# Minibinder variants against a Bacillales ArsR family regulator

A phenylalanine on a helix near the N-terminus marks the binding site on this target, an ArsR family transcriptional regulator from Bacillales. Structures and outcomes alike are computed: each effect is judged by how a structure prediction model rates the interface, and nothing is measured in the laboratory.

Target sequence: MNNPQAIFPLQLECTLYFETNQYAYETVEGLSLRLGRNAADLVKTLEHLVKLDILQVDGEGLNAVYCYNQPKLVSGVELSWEKS

Starting minibinder, 93 residues: SILATWPEEAERPPEAEEGNPVRRHRHIVIEELGEDRFRIRIERIDIVLKPGEREPTEETHEFEFDLKKPSASIPHDLLAVIRYIVEVLKAAQ

Structure prediction before any mutation:
Amino acid sequence: MNNPQAIFPLQLECTLYFETNQYAYETVEGLSLRLGRNAADLVKTLEHLVKLDILQVDGEGLNAVYCYNQPKLVSGVELSWEKS
Amino acid sequence: SILATWPEEAERPPEAEEGNPVRRHRHIVIEELGEDRFRIRIERIDIVLKPGEREPTEETHEFEFDLKKPSASIPHDLLAVIRYIVEVLKAAQ
Repeated sequence: MNNPQAIFPLQLECTLYFETNQYAYETVEGLSLRLGRNAADLVKTLEHLVKLDILQVDGEGLNAVYCYNQPKLVSGVELSWEKS
Repeated sequence: SILATWPEEAERPPEAEEGNPVRRHRHIVIEELGEDRFRIRIERIDIVLKPGEREPTEETHEFEFDLKKPSASIPHDLLAVIRYIVEVLKAAQ
């Protein structure tokens, strides 16, 4: 498929999987099994999410483990935002 | 209104050699609810391809986003991904 939007559902699935499973630690093969996606298709998406600081990665290649990069600020009351 | 939708159907091999294949139907929808407000719905329906199972397993996840008001349940980095996707989709129209 040559549609540049074809990767968006994969990006959404990965991002929301880790948001829903914030303590998950996944290799590419593990995530491939959980999502039912081709592992080769996942690698580029995972690298992109790491570049965006949404995921962290430890290791390289097949042994690389991805996990959710927790928000930097968590207050005891509510998360706050900068003045818009 | 619906900004984008991705229906997809795939057959998955069993997780183990002895398991049964699963047919997964996926439907991901992004709806625009208002100015800078969106809903993302992910529906997954897994059907075990073995006789005798009574019903498929269904998962539906809905996430509502306000791109200007992050919440405790939605980290800022997730909103950045959503914003990027929305901007690309709108520019492609």

Each design is made from, and compared with, the working design, meaning the best one so far.

## The binder's helix and sheet

With I85L, predicted affinity falls. Ile85 on the binder's helix rests against target Phe8 and Leu12, whereas the leucine variant cannot be placed reliably. The two side chains are isomers, so shape probably matters here as well as hydrophobicity.

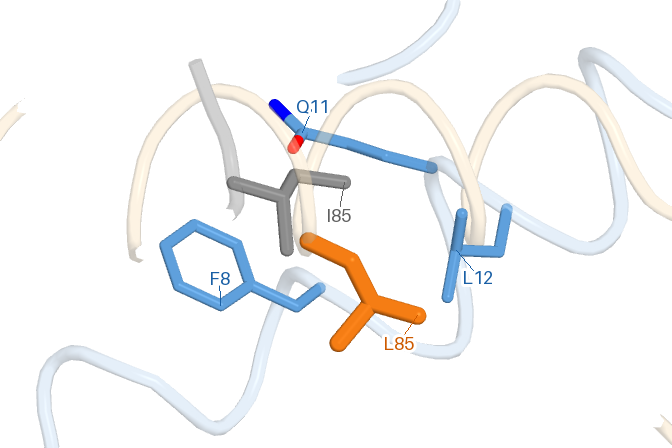
I85L overlaid on the earlier pose, with the old side chain gray, the new one orange, and target Phe8, Gln11 and Leu12 blue. Dashes in these pictures mark polar contacts in a single prediction; a bond that most other predictions lack is treated as absent in the text.

E8Q with I42A gives a large predicted loss. In the binder's sheet, Glu8 forms a salt bridge with target Arg37, and Ile42 meets target Leu16. The variant, whose position is uncertain, lacks both the charge and the nonpolar bulk, and either could be responsible.

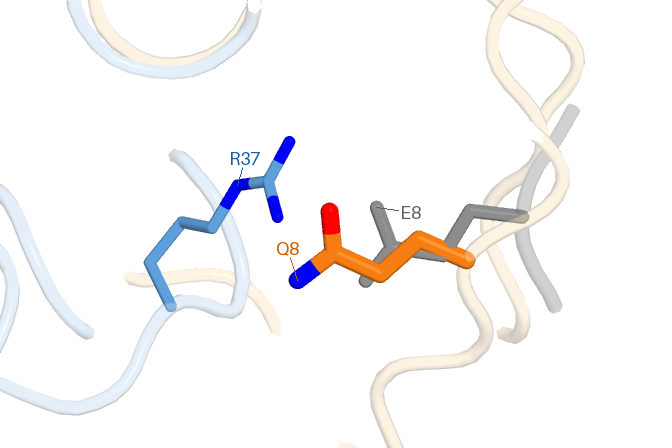
E8Q overlaid on the earlier pose, beside target Arg37.

The design carrying S71Y and S73H is inferior by the score. Neither serine in this binder loop has a lasting target contact, and the variant has no dependable placement, so contacts do not explain the result.

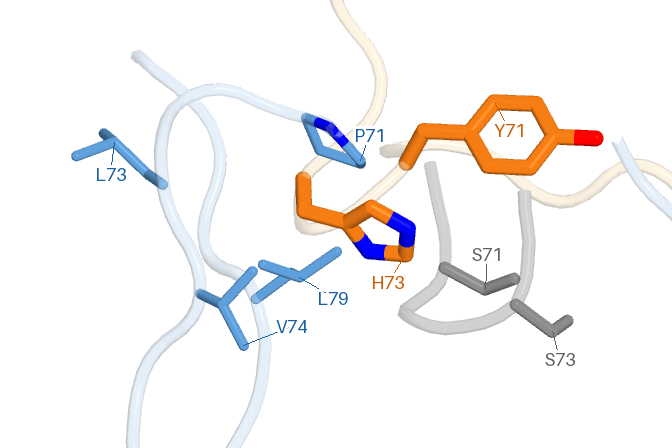
S71Y and S73H overlaid on the earlier pose, near target Pro71, Leu73, Val74 and Leu79.

Predicted affinity falls sharply with R26N and I28F. On the binder's second strand, Arg26 pairs with target Glu13 and hydrogen-bonds to the backbone of target Leu35, while Ile28 lies against target Pro9 and Glu13. The variant's pose is unresolved. Asparagine may be too short, or the ring too bulky.

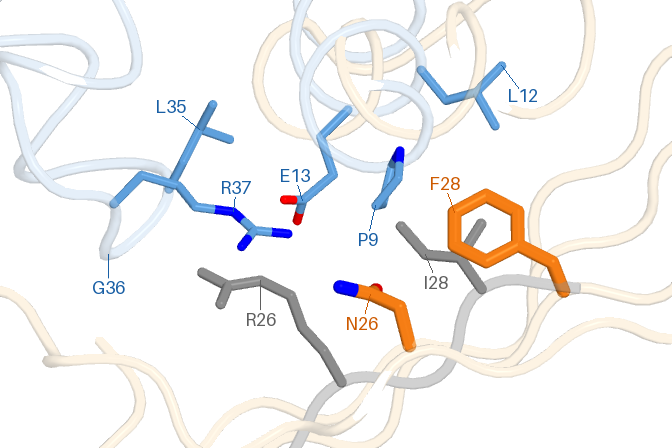
R26N and I28F overlaid on the earlier pose, with target Pro9, Glu13, Leu35 and Arg37.

R26F with R44K brings a predicted loss. Phenylalanine cannot make the polar contacts of binder Arg26, while Arg44 on the third strand only grazes target Glu13 and Leu35. No trustworthy complex emerges, and the two effects cannot be separated.

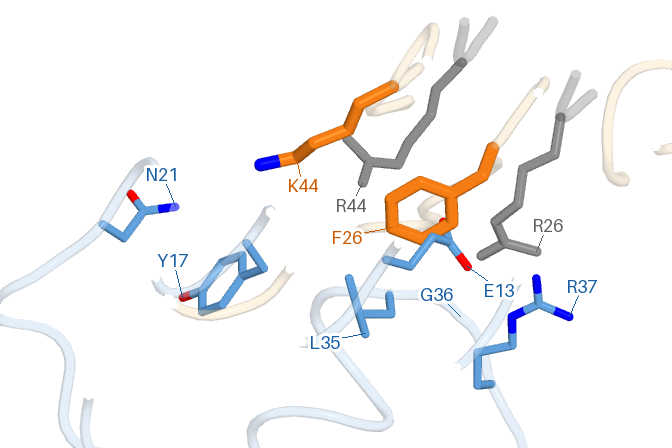
R26F and R44K overlaid on the earlier pose, with target Glu13, Leu35 and Arg37.

Combining R24S and I85K lowers predicted affinity. Binder Arg24 hydrogen-bonds to the backbone of target Leu35, which serine may not reach, and lysine would bring a charge to target Phe8 and Leu12. Both explanations are tentative because the variant's placement is uncertain.

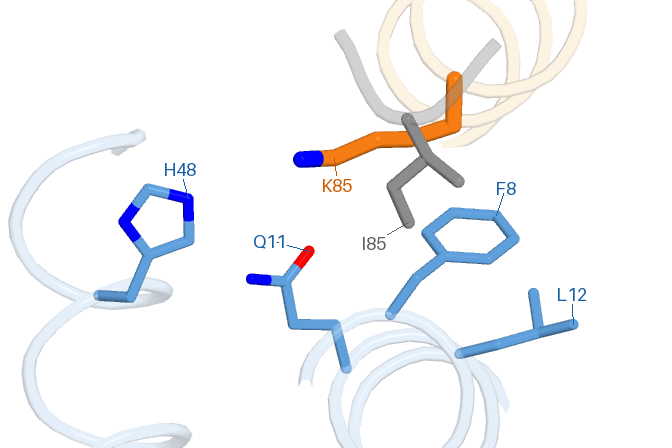
I85K with target Phe8, Gln11, Leu12 and His48.

F63Q with I85W is inferior by the score. Phe63, on the binder's fourth strand, only brushes target Leu16, and tryptophan may fit poorly where Ile85 meets target Phe8 and Leu12. This variant also lacks a reliable pose, and the start remains the working design.

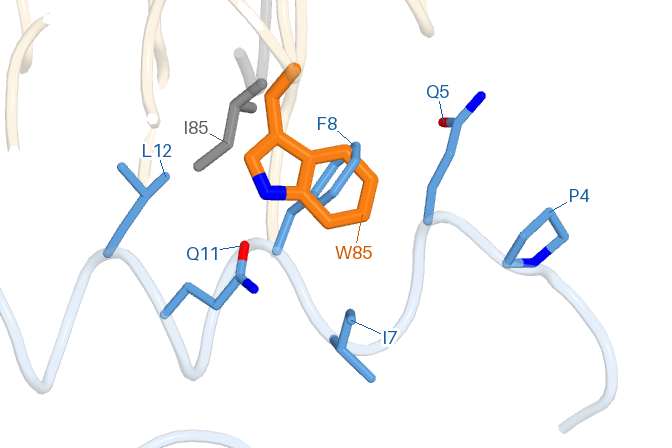
I85W overlaid on the earlier pose, with target Gln5, Phe8, Gln11 and Leu12.

## The two ends of the binder's helix

H76I gives a predicted gain and enters the working design. Neither histidine nor isoleucine holds a consistent target contact from the start of the helix, so the contacts leave this gain unexplained.

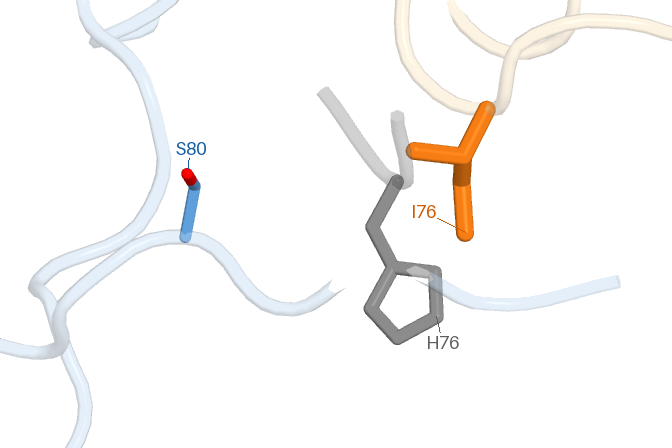
H76I near target Ser80.

D77S with L79W leaves predicted affinity about level and is not kept. Binder Asp77 touches target Ile54 and hydrogen-bonds to target Tyr68, but sits near the like charge of target Glu19. Serine bonds to Glu19 instead, possibly trading one benefit for another. Binder position 79 makes no regular contact as either residue. Elsewhere, binder Ile76 reaches target Pro71 and Leu79, while the salt bridge to target Arg37 disappears.

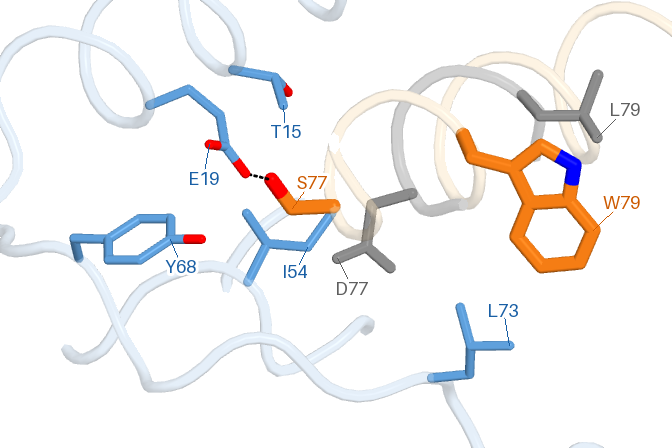
D77S and L79W with target Glu19, Ile54 and Tyr68.

With H61R and L89F, predicted affinity falls. On the binder's fourth strand, His61 lies against target Leu16, which arginine hardly reaches. Phe89, late in the helix, keeps leucine's contacts with target Gln5 and Phe8. Looser packing at Leu16 or the larger ring may outweigh new contacts with target Trp81 and His48.

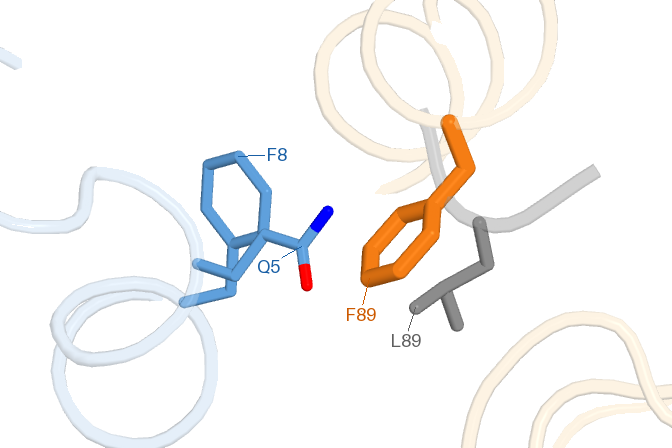
L89F beside target Gln5 and Phe8.

## Polar contacts of the helix and strands

R26Q with D77N is superior by the score, and both mutations are carried forward. The binder shifts, and its Gln26 gives up arginine's bonds to target Glu13 and Leu35 but no longer puts a positive charge near target Arg37. Binder Asn77 keeps the hydrogen bond to target Tyr68, adds one to the backbone of target Asn69, and removes the negative charge near target Glu19. Binder Val81 also meets target Ile54. Relief of repulsion at either position could contribute.

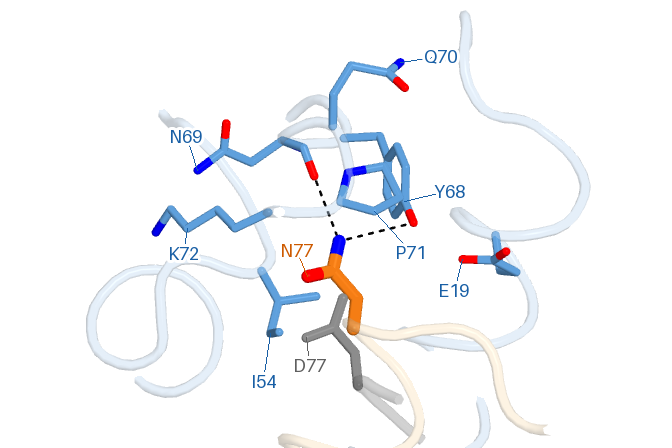
D77N with target Glu19, Ile54, Tyr68 and Asn69.

Predicted affinity rises with L79W and Y84E, and both join the working design. Where binder Tyr84 simply leans on target His48, glutamate hydrogen-bonds to it and touches target Leu52. Binder Ile82 gains contact with target Leu12, although the Asn69 bond and the Val81 contact just described lapse. Binder Trp79 still has no stable partner, so Glu84 is the likelier contributor, but it is not tested alone.

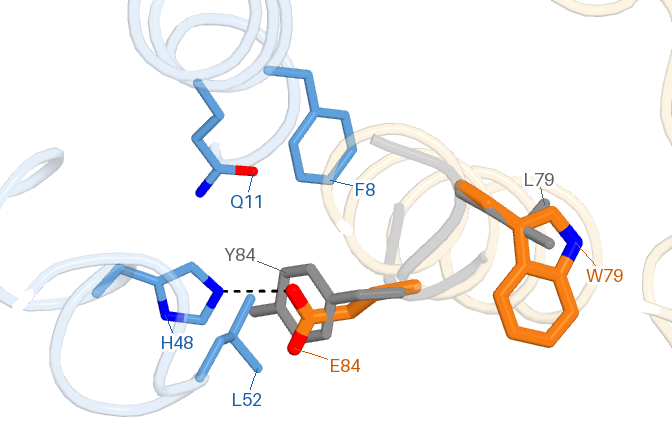
Y84E and L79W with target Phe8, Gln11, His48 and Leu52.

E9Y with N77L produces a large predicted loss. Binder position 9 bonds to target Arg37 through its backbone, and tyrosine preserves this. Leu77 touches more of the target, including Glu19 and Trp81, and makes a backbone bond to the former, but loses the hydrogen bond to target Tyr68. The added contacts may be a poor substitute for asparagine's amide.

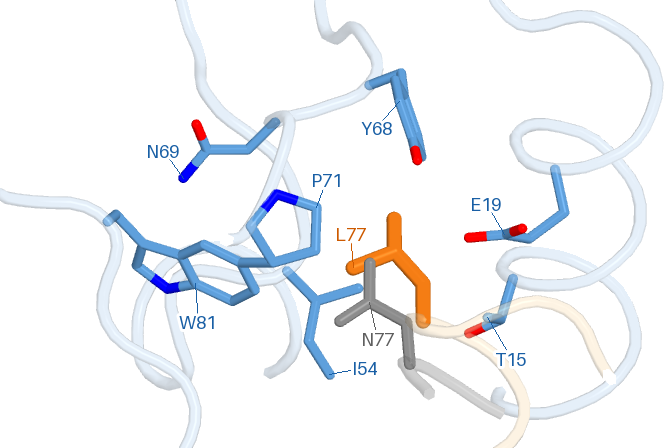
N77L with target Glu19, Ile54, Tyr68 and Trp81.

The design with Q26F and L89V is far inferior by the score. Binder Phe26 presses on target Glu13, which glutamine only skims, and the smaller Val89 keeps target Phe8 but loses Gln5. The binder moves, bringing its Phe63 onto target Leu16 while its first strand loses both the salt bridge and the backbone bond to target Arg37. That disruption may account for the loss.

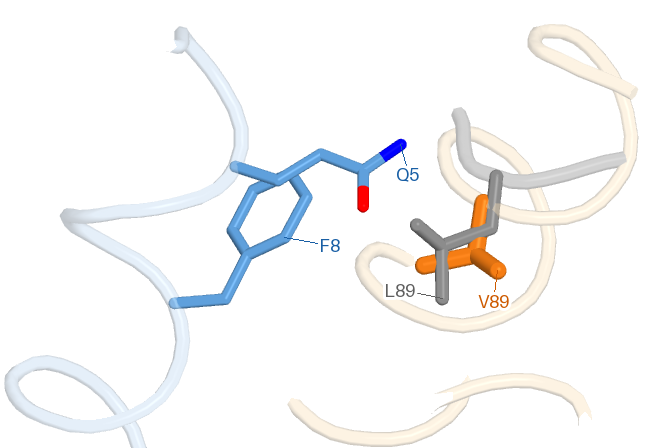
L89V beside target Gln5 and Phe8.

E11T with E43R leaves predicted affinity essentially unchanged, and neither is retained. Binder position 11 only grazes target Gly36 before and after, and position 43 has no persistent contact, which may be why both tolerate a change of charge.

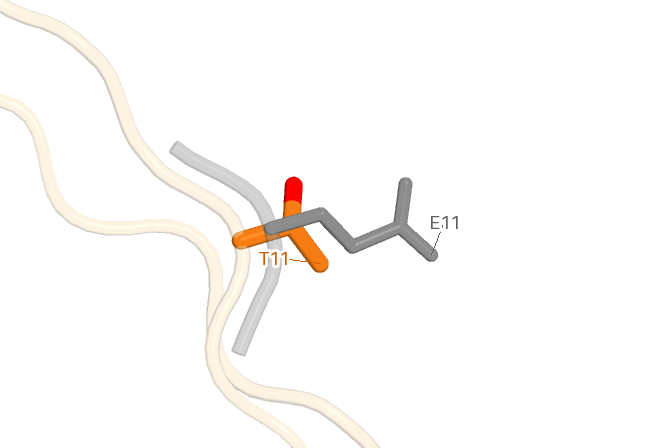
E11T, with no target residue close enough to be drawn.

## The helix beside target Tyr68 and Pro71

I76L with I82A yields a predicted gain and becomes the working design. Binder Ile76 by now contacts target Pro71, and leucine extends this to target Trp81, plausibly fitting the two rings better. Binder Ala82 largely withdraws from target Leu12, and binder Ile40 loses it too. Meanwhile, binder Phe63 settles on target Leu16 and Asn77 regains its bond to target Asn69. Either mutation could drive these adjustments.

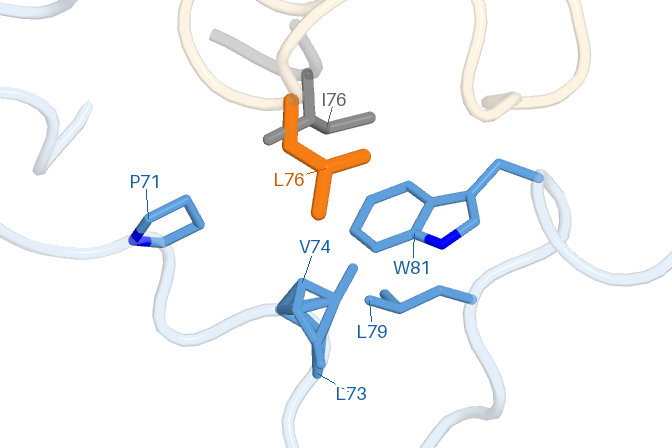
I76L with target Pro71, Leu79 and Trp81.

With N77Q and A92T, predicted affinity falls. Binder Gln77 still touches target Ile54 and Tyr68, but loses target Pro71 and both hydrogen bonds. Binder position 92 stays at the fringe of target Gln5. Glutamine's extra methylene probably carries the amide out of register.

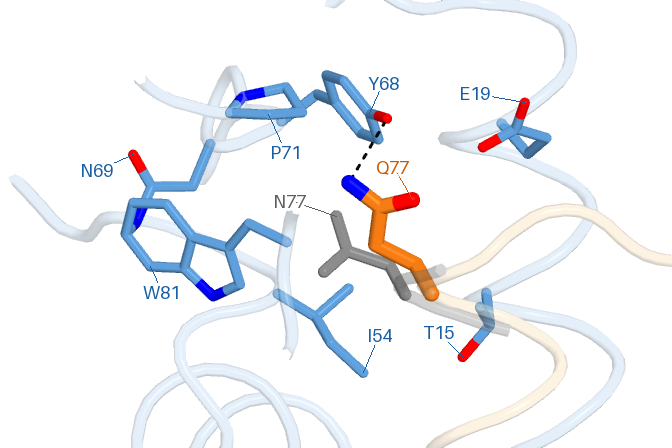
N77Q with target Ile54, Tyr68, Asn69 and Pro71.

## The whole interface

The best design carries R26Q, H76L, D77N, L79W, I82A and Y84E. It is far superior to the start by the score, and its interface is predicted with confidence.

Final sequence: SILATWPEEAERPPEAEEGNPVRRHQHIVIEELGEDRFRIRIERIDIVLKPGEREPTEETHEFEFDLKKPSASIPLNLWAVAREIVEVLKAAQ

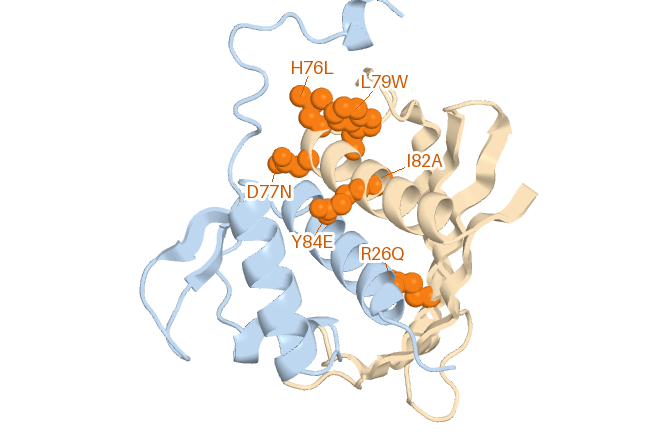
The final complex, with the target pale blue, the binder pale orange, and side chains that differ from the start as orange spheres.

The predictions favor a nonpolar surface against the target's N-terminal helical region. Binder Trp6, Ile85, Val88 and Leu89 surround target Phe8, binder Ile28 covers target Pro9 and Leu12, and binder Ile42, His61 and Phe63 meet target Leu16. At binder position 76, they favor leucine against target Pro71 and Trp81.

The favored polar pairings are binder Asn77 with target Tyr68 and the Asn69 backbone, binder Glu84 with target His48, and binder Glu8 with target Arg37, alongside a neutral glutamine at binder position 26.

On the binder, the predictions disfavor replacing Ile85, even with leucine. They also count against leucine or glutamine at 77, phenylalanine or asparagine at 26, and phenylalanine or valine at 89, although these preferences rest on paired mutations and are less certain.